# A helical minibinder against a Methylobacterium helix-turn-helix protein

The target was a helix-turn-helix protein from Methylobacterium, or possibly one domain of it.

Target sequence: MGKSGRSNGRIAPSDGRTLGERVASYLRAKHPEKTAPYVASEIGVSAETVRKWLEQGSVPNGAAMLALIRRYRMSFVDVVLGEDADEWIAELARQEEQERLEAEAAAIRQKLAFVMGGGSR

Starting binder sequence: KKSDDDDEIARAKKRFDELFREILRIARRHSDNIKDPKEVAALLKFIIGLLGALVRKYRKRKR

Co-folded model of the target and the binder:
């Protein structure tokens, strides 16, 4: 009787994670470097508060959670709800990301047009 | 079909964004005392329920 069956009974896939762990997972994926200071600056909380979320899996309080939703919008909601997220949430998250990428592309095209048509002689 | 449907979708999206921000502003006033993880999860689900209703109106106009 082996005892090394720990690989599948200890943590369910996304179902086994708490709300706090899902928040932490999202924030680490969004900001792989200097996660706590970046998030703190983005939503107006202390970096120590964010570190508690990241390191201890603490659930942000209501005000912090709303600030996260305001800043990160539907992609945050989609990830944090996980299996409870309805498809309309994922669709909105994809639409918001599409809009963001299109805005970035437009900005790059505008910068390129400015450089190529600009006053540099 | 006409480009009028696209214009209506754009207006509905703008109204959705306005209501989204207003819902978060109102919820913000009531969230300062919410620290219990179960209450935070309930707040999230309540907000998402309201947003879902808006999205369903949105989708009815995409034809």
């Amino acid at each position: 009787m082996g005892k090394s069956g720990r690989s599948n009974g200890r943590i369910a896939p996304s179902d086994g994670r708490t709300l706090g762990e899902r928040v932490a997972s999202y924030l680490r994926a969004k900001h792989p470097e200097k996660t706590a200071p970046y998030v703190a600056s983005e939503i107006g909380v202390s970096a120590e508060t964010v570190r508690k979320w990241l390191e201890q899996g603490s659930v942000p309080n209501g005000a912090a959670m709303l600030a996260l939703i305001r800043r990160y919008r539907m992609s945050f909601v989609d990830v944090v709800l996980g299996e409870d997220a309805d498809e309309w949430i994922a669709e909105l998250a994809r639409q918001e990301e599409q809009e963001r990428l299109e805005a970035e592309a437009a900005a790059i095209r505008q910068k390129l047009a400015f450089v190529m048509g600009g006053g540099s002689r | 079909k006409k480009s009028d449907d696209d214009d209506e979708i754009a207006r509905a999206k703008k109204r959705f964004d306005e209501l989204f921000r207003e819902i978060l502003r109102i919820a913000r006033r009531h969230s300062d005392n919410i620290k219990d993880p179960k209450e935070v999860a309930a707040l999230l689900k309540f907000i998402i329920g309201l947003l879902g209703a808006l999205v369903r109106k949105y989708r009815k106009r995409k034809r």

All structures and binding outcomes described here came from prediction rather than measurement.

## The connecting loop and second helix

The binder was modified through Ile34→Leu and Gly52→Pro, and its predicted affinity fell below that of the starting design, the initial baseline. Loop residue Ile34 had formed a backbone hydrogen bond with target Gly62, while Gly52 grazed target Trp88. The variant could not be placed reliably. Proline lacks the amide hydrogen a helix needs, making it the likelier culprit, though neither mutation was tested alone.

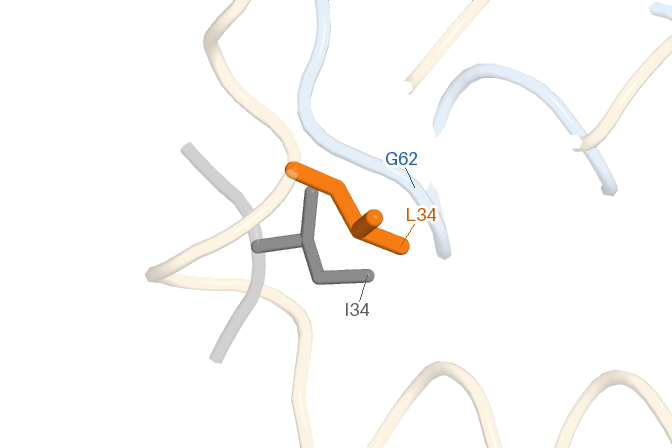
Ile34→Leu beside target Gly62, with the old side chain gray, the new one orange and target residues blue. These views use one predicted model apiece and draw its polar contacts as dashes; a bond that most other predictions lack is treated as absent in the text.

Predicted affinity following Leu51→Ala and Gly52→Asp turned out lower. Leu51 had rested against target Trp88, and the model now found no dependable binding position. Shortening the leucine may have removed nonpolar cover from the indole ring, while aspartate brought a charge beside it.

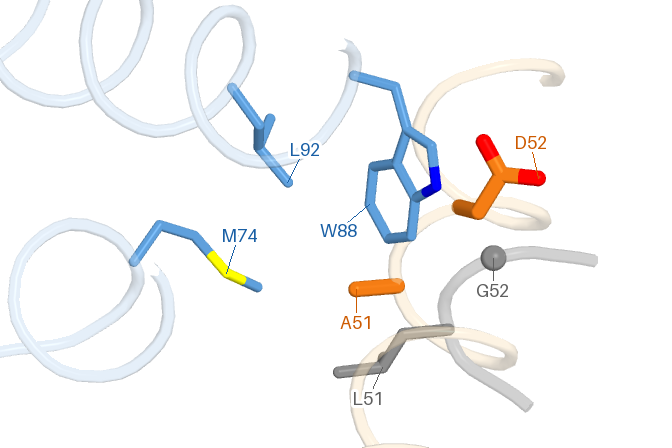
Leu51→Ala and Gly52→Asp with target Met74, Trp88 and Leu92.

The variant carrying Leu43→Trp and Ile48→Leu behaved in the model as a weaker binder. On the second helix, Leu43 had brushed target Gly62 and Leu66, and Ile48 had nestled among target Val77, Leu81 and Trp88. The new complex was uncertain. Either tryptophan's bulk or leucine's different branching could have spoiled the fit.

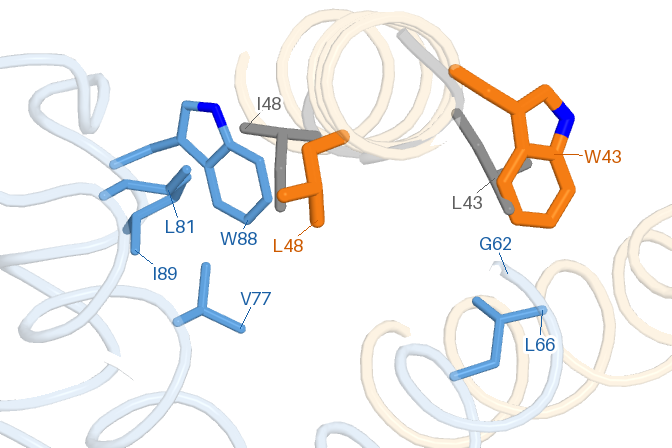
Leu43→Trp and Ile48→Leu with target Gly62, Leu66, Val77, Leu81 and Trp88.

## The first helix and its neighbours

The binder was altered through Arg28→Asn, and its predicted affinity held about steady, leaving the baseline in place. Arg28, late in the first helix, had leaned on target Ala63, whereas asparagine only skimmed Ala63 and Leu66. Neither arginine's length nor its charge seemed essential here.

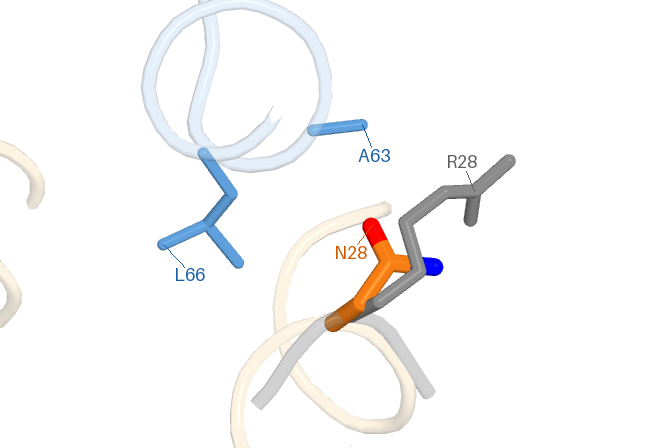
Arg28→Asn with target Ala63 and Leu66.

Computed affinity after Phe20→Lys and Leu51→Ile came out lower. Phe20, on the first helix, had lain against target Ile69 and Arg73, and Leu51 against target Trp88. No trustworthy arrangement emerged. Lysine replaced a broad nonpolar ring with a positive charge near an arginine, a plausible penalty, although isoleucine may also have fitted poorly.

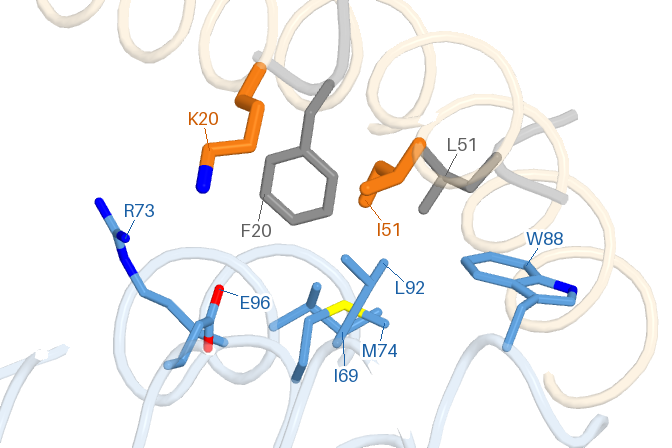
Phe20→Lys and Leu51→Ile with target Ile69, Arg73, Trp88 and Leu92.

Variant Phe20→His was modelled as a compromised binder. It could not be positioned with confidence, even though histidine retained an aromatic ring. That ring is smaller and more polar, suggesting that target Ile69 and the aliphatic stem of Arg73 favored a large hydrophobic partner.

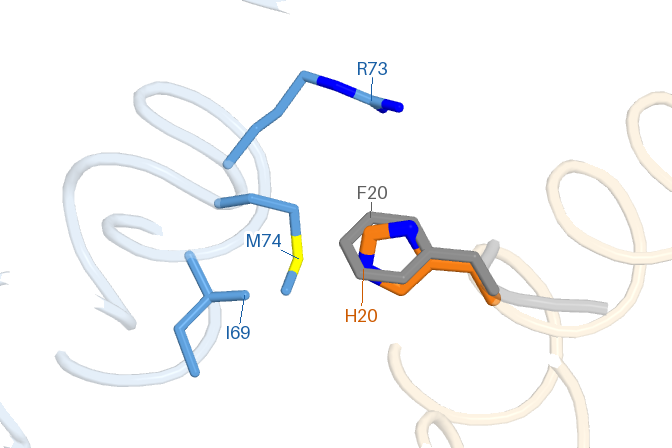
Phe20→His with target Ile69, Arg73 and Met74.

## The binder's tail and the nonpolar face

The binder was changed through Lys62→Leu, and its predicted affinity rose, making this variant the baseline. Neither residue, at the far end of the second helix, touched the target consistently. Elsewhere, contact with target Leu66 passed from binder Ala27 to Arg28. These contacts did not explain the gain.

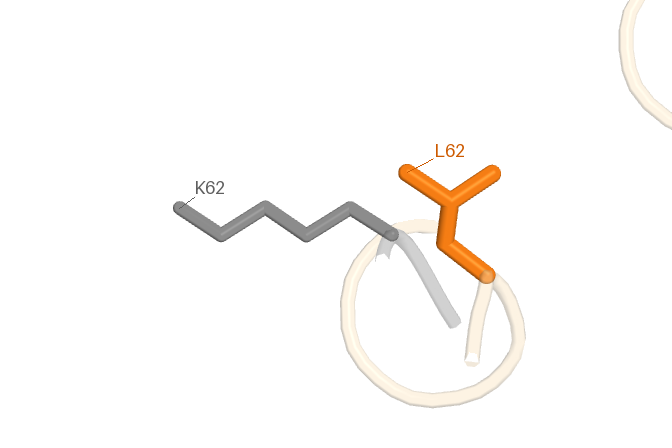
Lys62→Leu on the binder, with no target residue near enough to be drawn.

Predicted affinity following Phe16→Lys and Ile48→Leu turned out much lower. Phe16, on the first helix, had met target Leu92, while Ile48 in this baseline touched target Val77, Leu81, Trp88 and Ile89. The variant's placement was unreliable. Lysine would be costly to bury against leucine, but Ile48→Leu had also appeared in an earlier weakened variant, so either mutation could have been responsible.

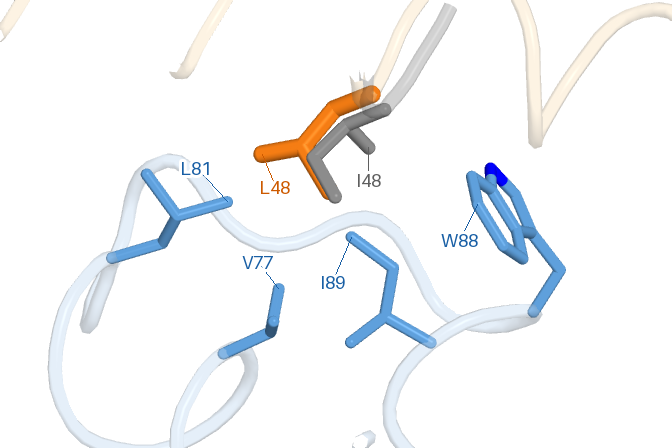
Ile48→Leu with target Val77, Leu81, Trp88 and Ile89.

The variant combining Asp32→Gly and Ile48→Met behaved computationally as an improved binder and became the baseline. Loop residue Asp32 had only grazed target Asn61 and Ala63, whereas glycine formed backbone hydrogen bonds with target Gly62 and Ala63. Its conformational freedom may have let the loop settle closer. Flexible, unbranched Met48 kept target Val77, Trp88 and Ile89 but released Leu81.

Elsewhere, binder Arg21 reached target Arg70, and binder Lys45 reached target Asp84. Ala27 of the binder regained target Leu66 as Leu24 and Arg28 left it, and binder Ser31 moved off target Gly62. The gain could not be divided between the mutations.

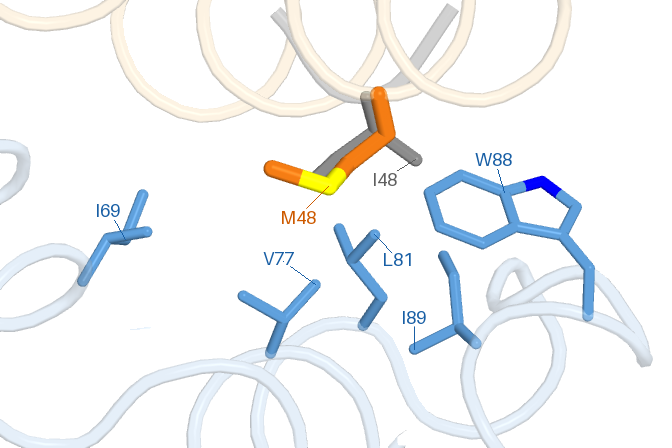
Ile48→Met with target Ile69, Val77, Leu81, Trp88 and Ile89.

## Around target Glu99 and Trp88

The binder was modified through Lys13→Arg and Val55→Ser, and its predicted affinity rose sharply, so both mutations entered the baseline. On the first helix, arginine preserved lysine's salt bridge to target Glu99 and also lay closely against that residue, as its broad guanidinium group permits. Serine gave up valine's contact with target Trp88.

The surrounding contacts shifted too. Binder Phe16 gained target Met74 and Trp88, and binder Arg59 also reached Trp88, while Met48 left it. Binder Arg21 lost its packing against target Arg70, and binder Gly32 its bond to target Gly62. The smaller serine may have let the helices reseat around the tryptophan, but neither mutation was isolated.

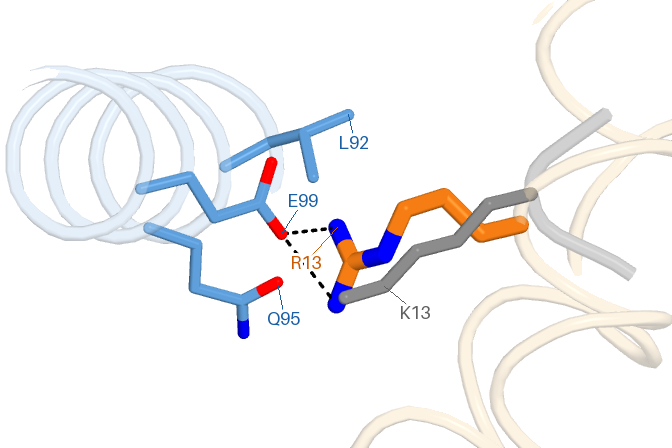
Lys13→Arg with target Leu92, Gln95 and Glu99.

## Side-chain size and charge along both helices

Computed affinity after Val40→Ala and Ala41→Gly came out far lower. Early in the second helix, Val40 had fitted against target Val59, Asn61 and Met65, while Ala41 lightly touched target Leu19. No convincing complex was obtained. Trimming valine probably left a gap, and glycine may have loosened the helix.

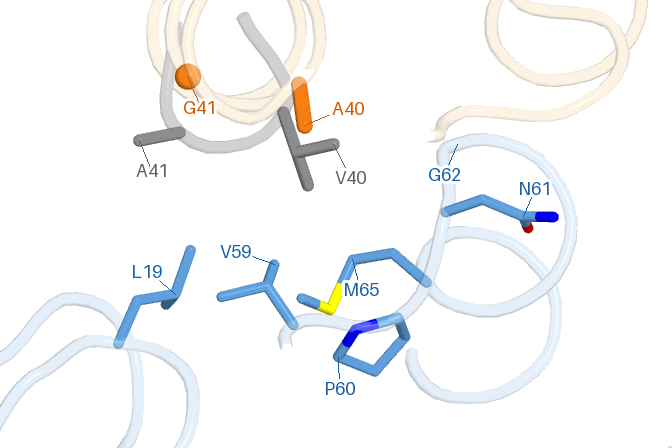
Val40→Ala and Ala41→Gly laid onto the baseline's pose, with target Leu19, Val59, Asn61 and Met65.

The variant with Phe20→Arg and Gly52→Glu was modelled as a severely compromised binder. Phe20 had been surrounded by target Ile69, Arg70, Arg73 and Met74, and Gly52 had just reached target Trp88. The binding position became uncertain. Both mutations put charge against nonpolar surface, and the new arginine would also have faced like charges.

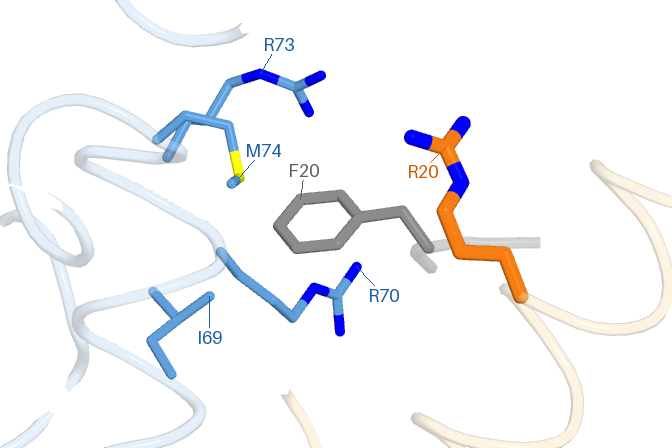
Phe20→Arg with target Ile69, Arg70, Arg73 and Met74.

The binder was altered through Phe20→Arg and Arg59→Leu, and its predicted affinity fell steeply. Besides the phenylalanine's contacts, this variant gave up the arginine that had lain against target Trp88, and it could not be placed securely. Arginine can stack on an indole in a way leucine cannot, though the loss of Phe20 alone might have sufficed.

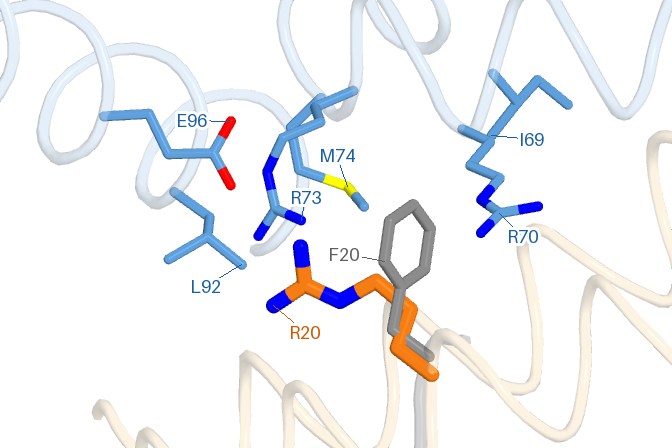
Phe20→Arg laid onto the baseline's pose, with target Ile69, Arg70, Arg73 and Met74.

Predicted affinity following Gly52→Glu alone turned out far lower. Glutamate pressed against target Trp88, which glycine had merely skimmed, so fuller contact brought no benefit. Together with the proline and aspartate variants, this suggested that the site had little room for a side chain, especially a charged one.

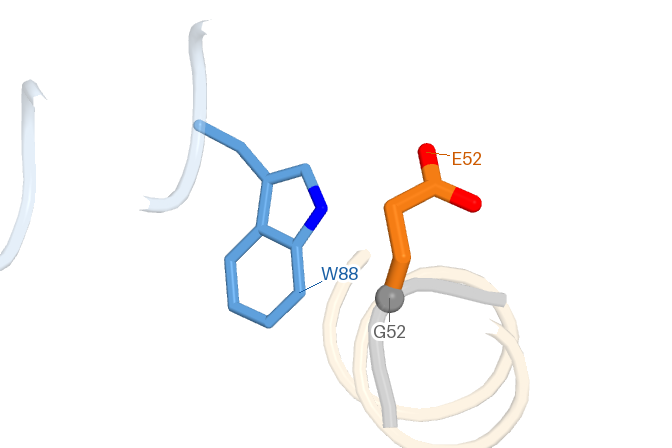
Gly52→Glu beside target Trp88.

Variant Asp17→Glu behaved in the model as a much weaker binder. Asp17, on the first helix, had formed a salt bridge with target Arg73, and its replacement left the complex poorly defined. Because the charge was unchanged, the extra methylene probably upset the geometry of the pair.

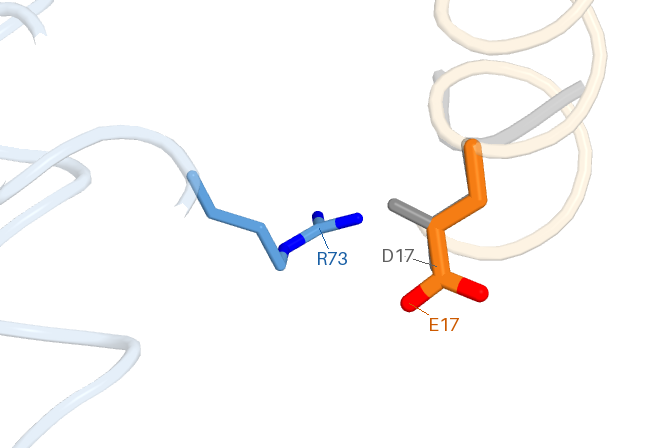
Asp17→Glu laid onto the baseline's pose, with target Arg73.

The binder was changed through Arg13→Glu and Leu43→Gly, and its predicted affinity dropped markedly. Arg13 had paired with target Glu99, and Leu43 had covered target Leu66. No reliable arrangement remained. The charge reversal presumably turned attraction into repulsion, while glycine removed nonpolar contact and helical support.

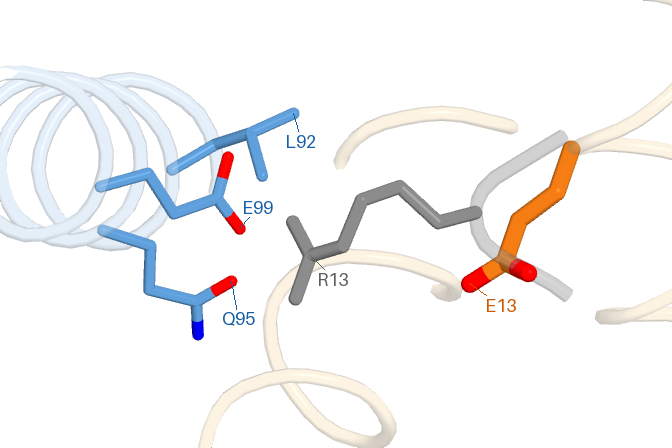
Arg13→Glu laid onto the baseline's pose, with target Leu92, Gln95 and Glu99.

Computed affinity after Arg28→Ala and Leu44→Ile came out lower. Ala28 touched target Leu66 instead of Ala63, while Ile44, on the second helix, retained leucine's contacts with target Met65, Ile69 and Leu81. Binder Leu24 gained target Leu66, and binder Ser31 gained contact and a backbone bond with target Gly62. However, binder Phe16 lost target Met74, Ala27 lost target Leu66, and Gly32 lost its bond to target Ala63. Since position 28 had tolerated asparagine, isoleucine's branching near the backbone may have shifted the fit, though this remained unproven.

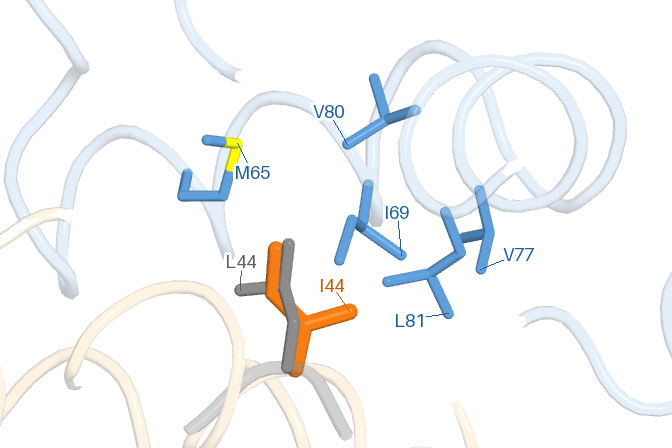
Leu44→Ile with target Met65, Ile69, Val77, Val80 and Leu81.

## The assembled interface

The best design carried Lys13→Arg, Asp32→Gly, Ile48→Met, Val55→Ser and Lys62→Leu. It had a confidently modelled interface and was predicted to bind far better than the starting design.

Final binder sequence: KKSDDDDEIARARKRFDELFREILRIARRHSGNIKDPKEVAALLKFIMGLLGALSRKYRKRLR

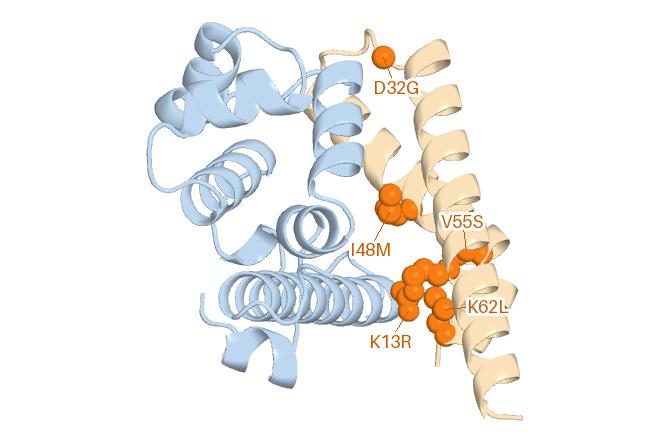
The final complex, with the target pale blue, the binder pale orange and side chains differing from the start shown as orange spheres.

## What the target favored

The predictions favored a hydrophobic centre. On the binder's first helix, Phe20 lay against target Ile69, Arg70, Arg73 and Met74, and Phe16 against target Met74, Trp88 and Leu92. The second helix supplied aliphatic side chains: Val40 and Leu44 at target Met65, Leu43 at Leu66, Met48 at Val77 and Ile89, and Leu51 at Trp88. Much of this evidence came from paired mutations.

Around that centre, the models favored complementary charges, with binder Arg13 facing target Glu99, the short Asp17 facing Arg73, and Lys45 facing Asp84. Binder Gly32 and Ile34 made backbone bonds to target Ala63 and Gly62, respectively. Beside target Trp88, the preferred combination was small residues at binder positions 52 and 55, with arginine at 59.

The predictions argued against polar or charged replacements for the binder's phenylalanines, trimming its aliphatic contacts, lengthening Asp17, reversing the charge at position 13, or placing an acidic side chain or proline at position 52.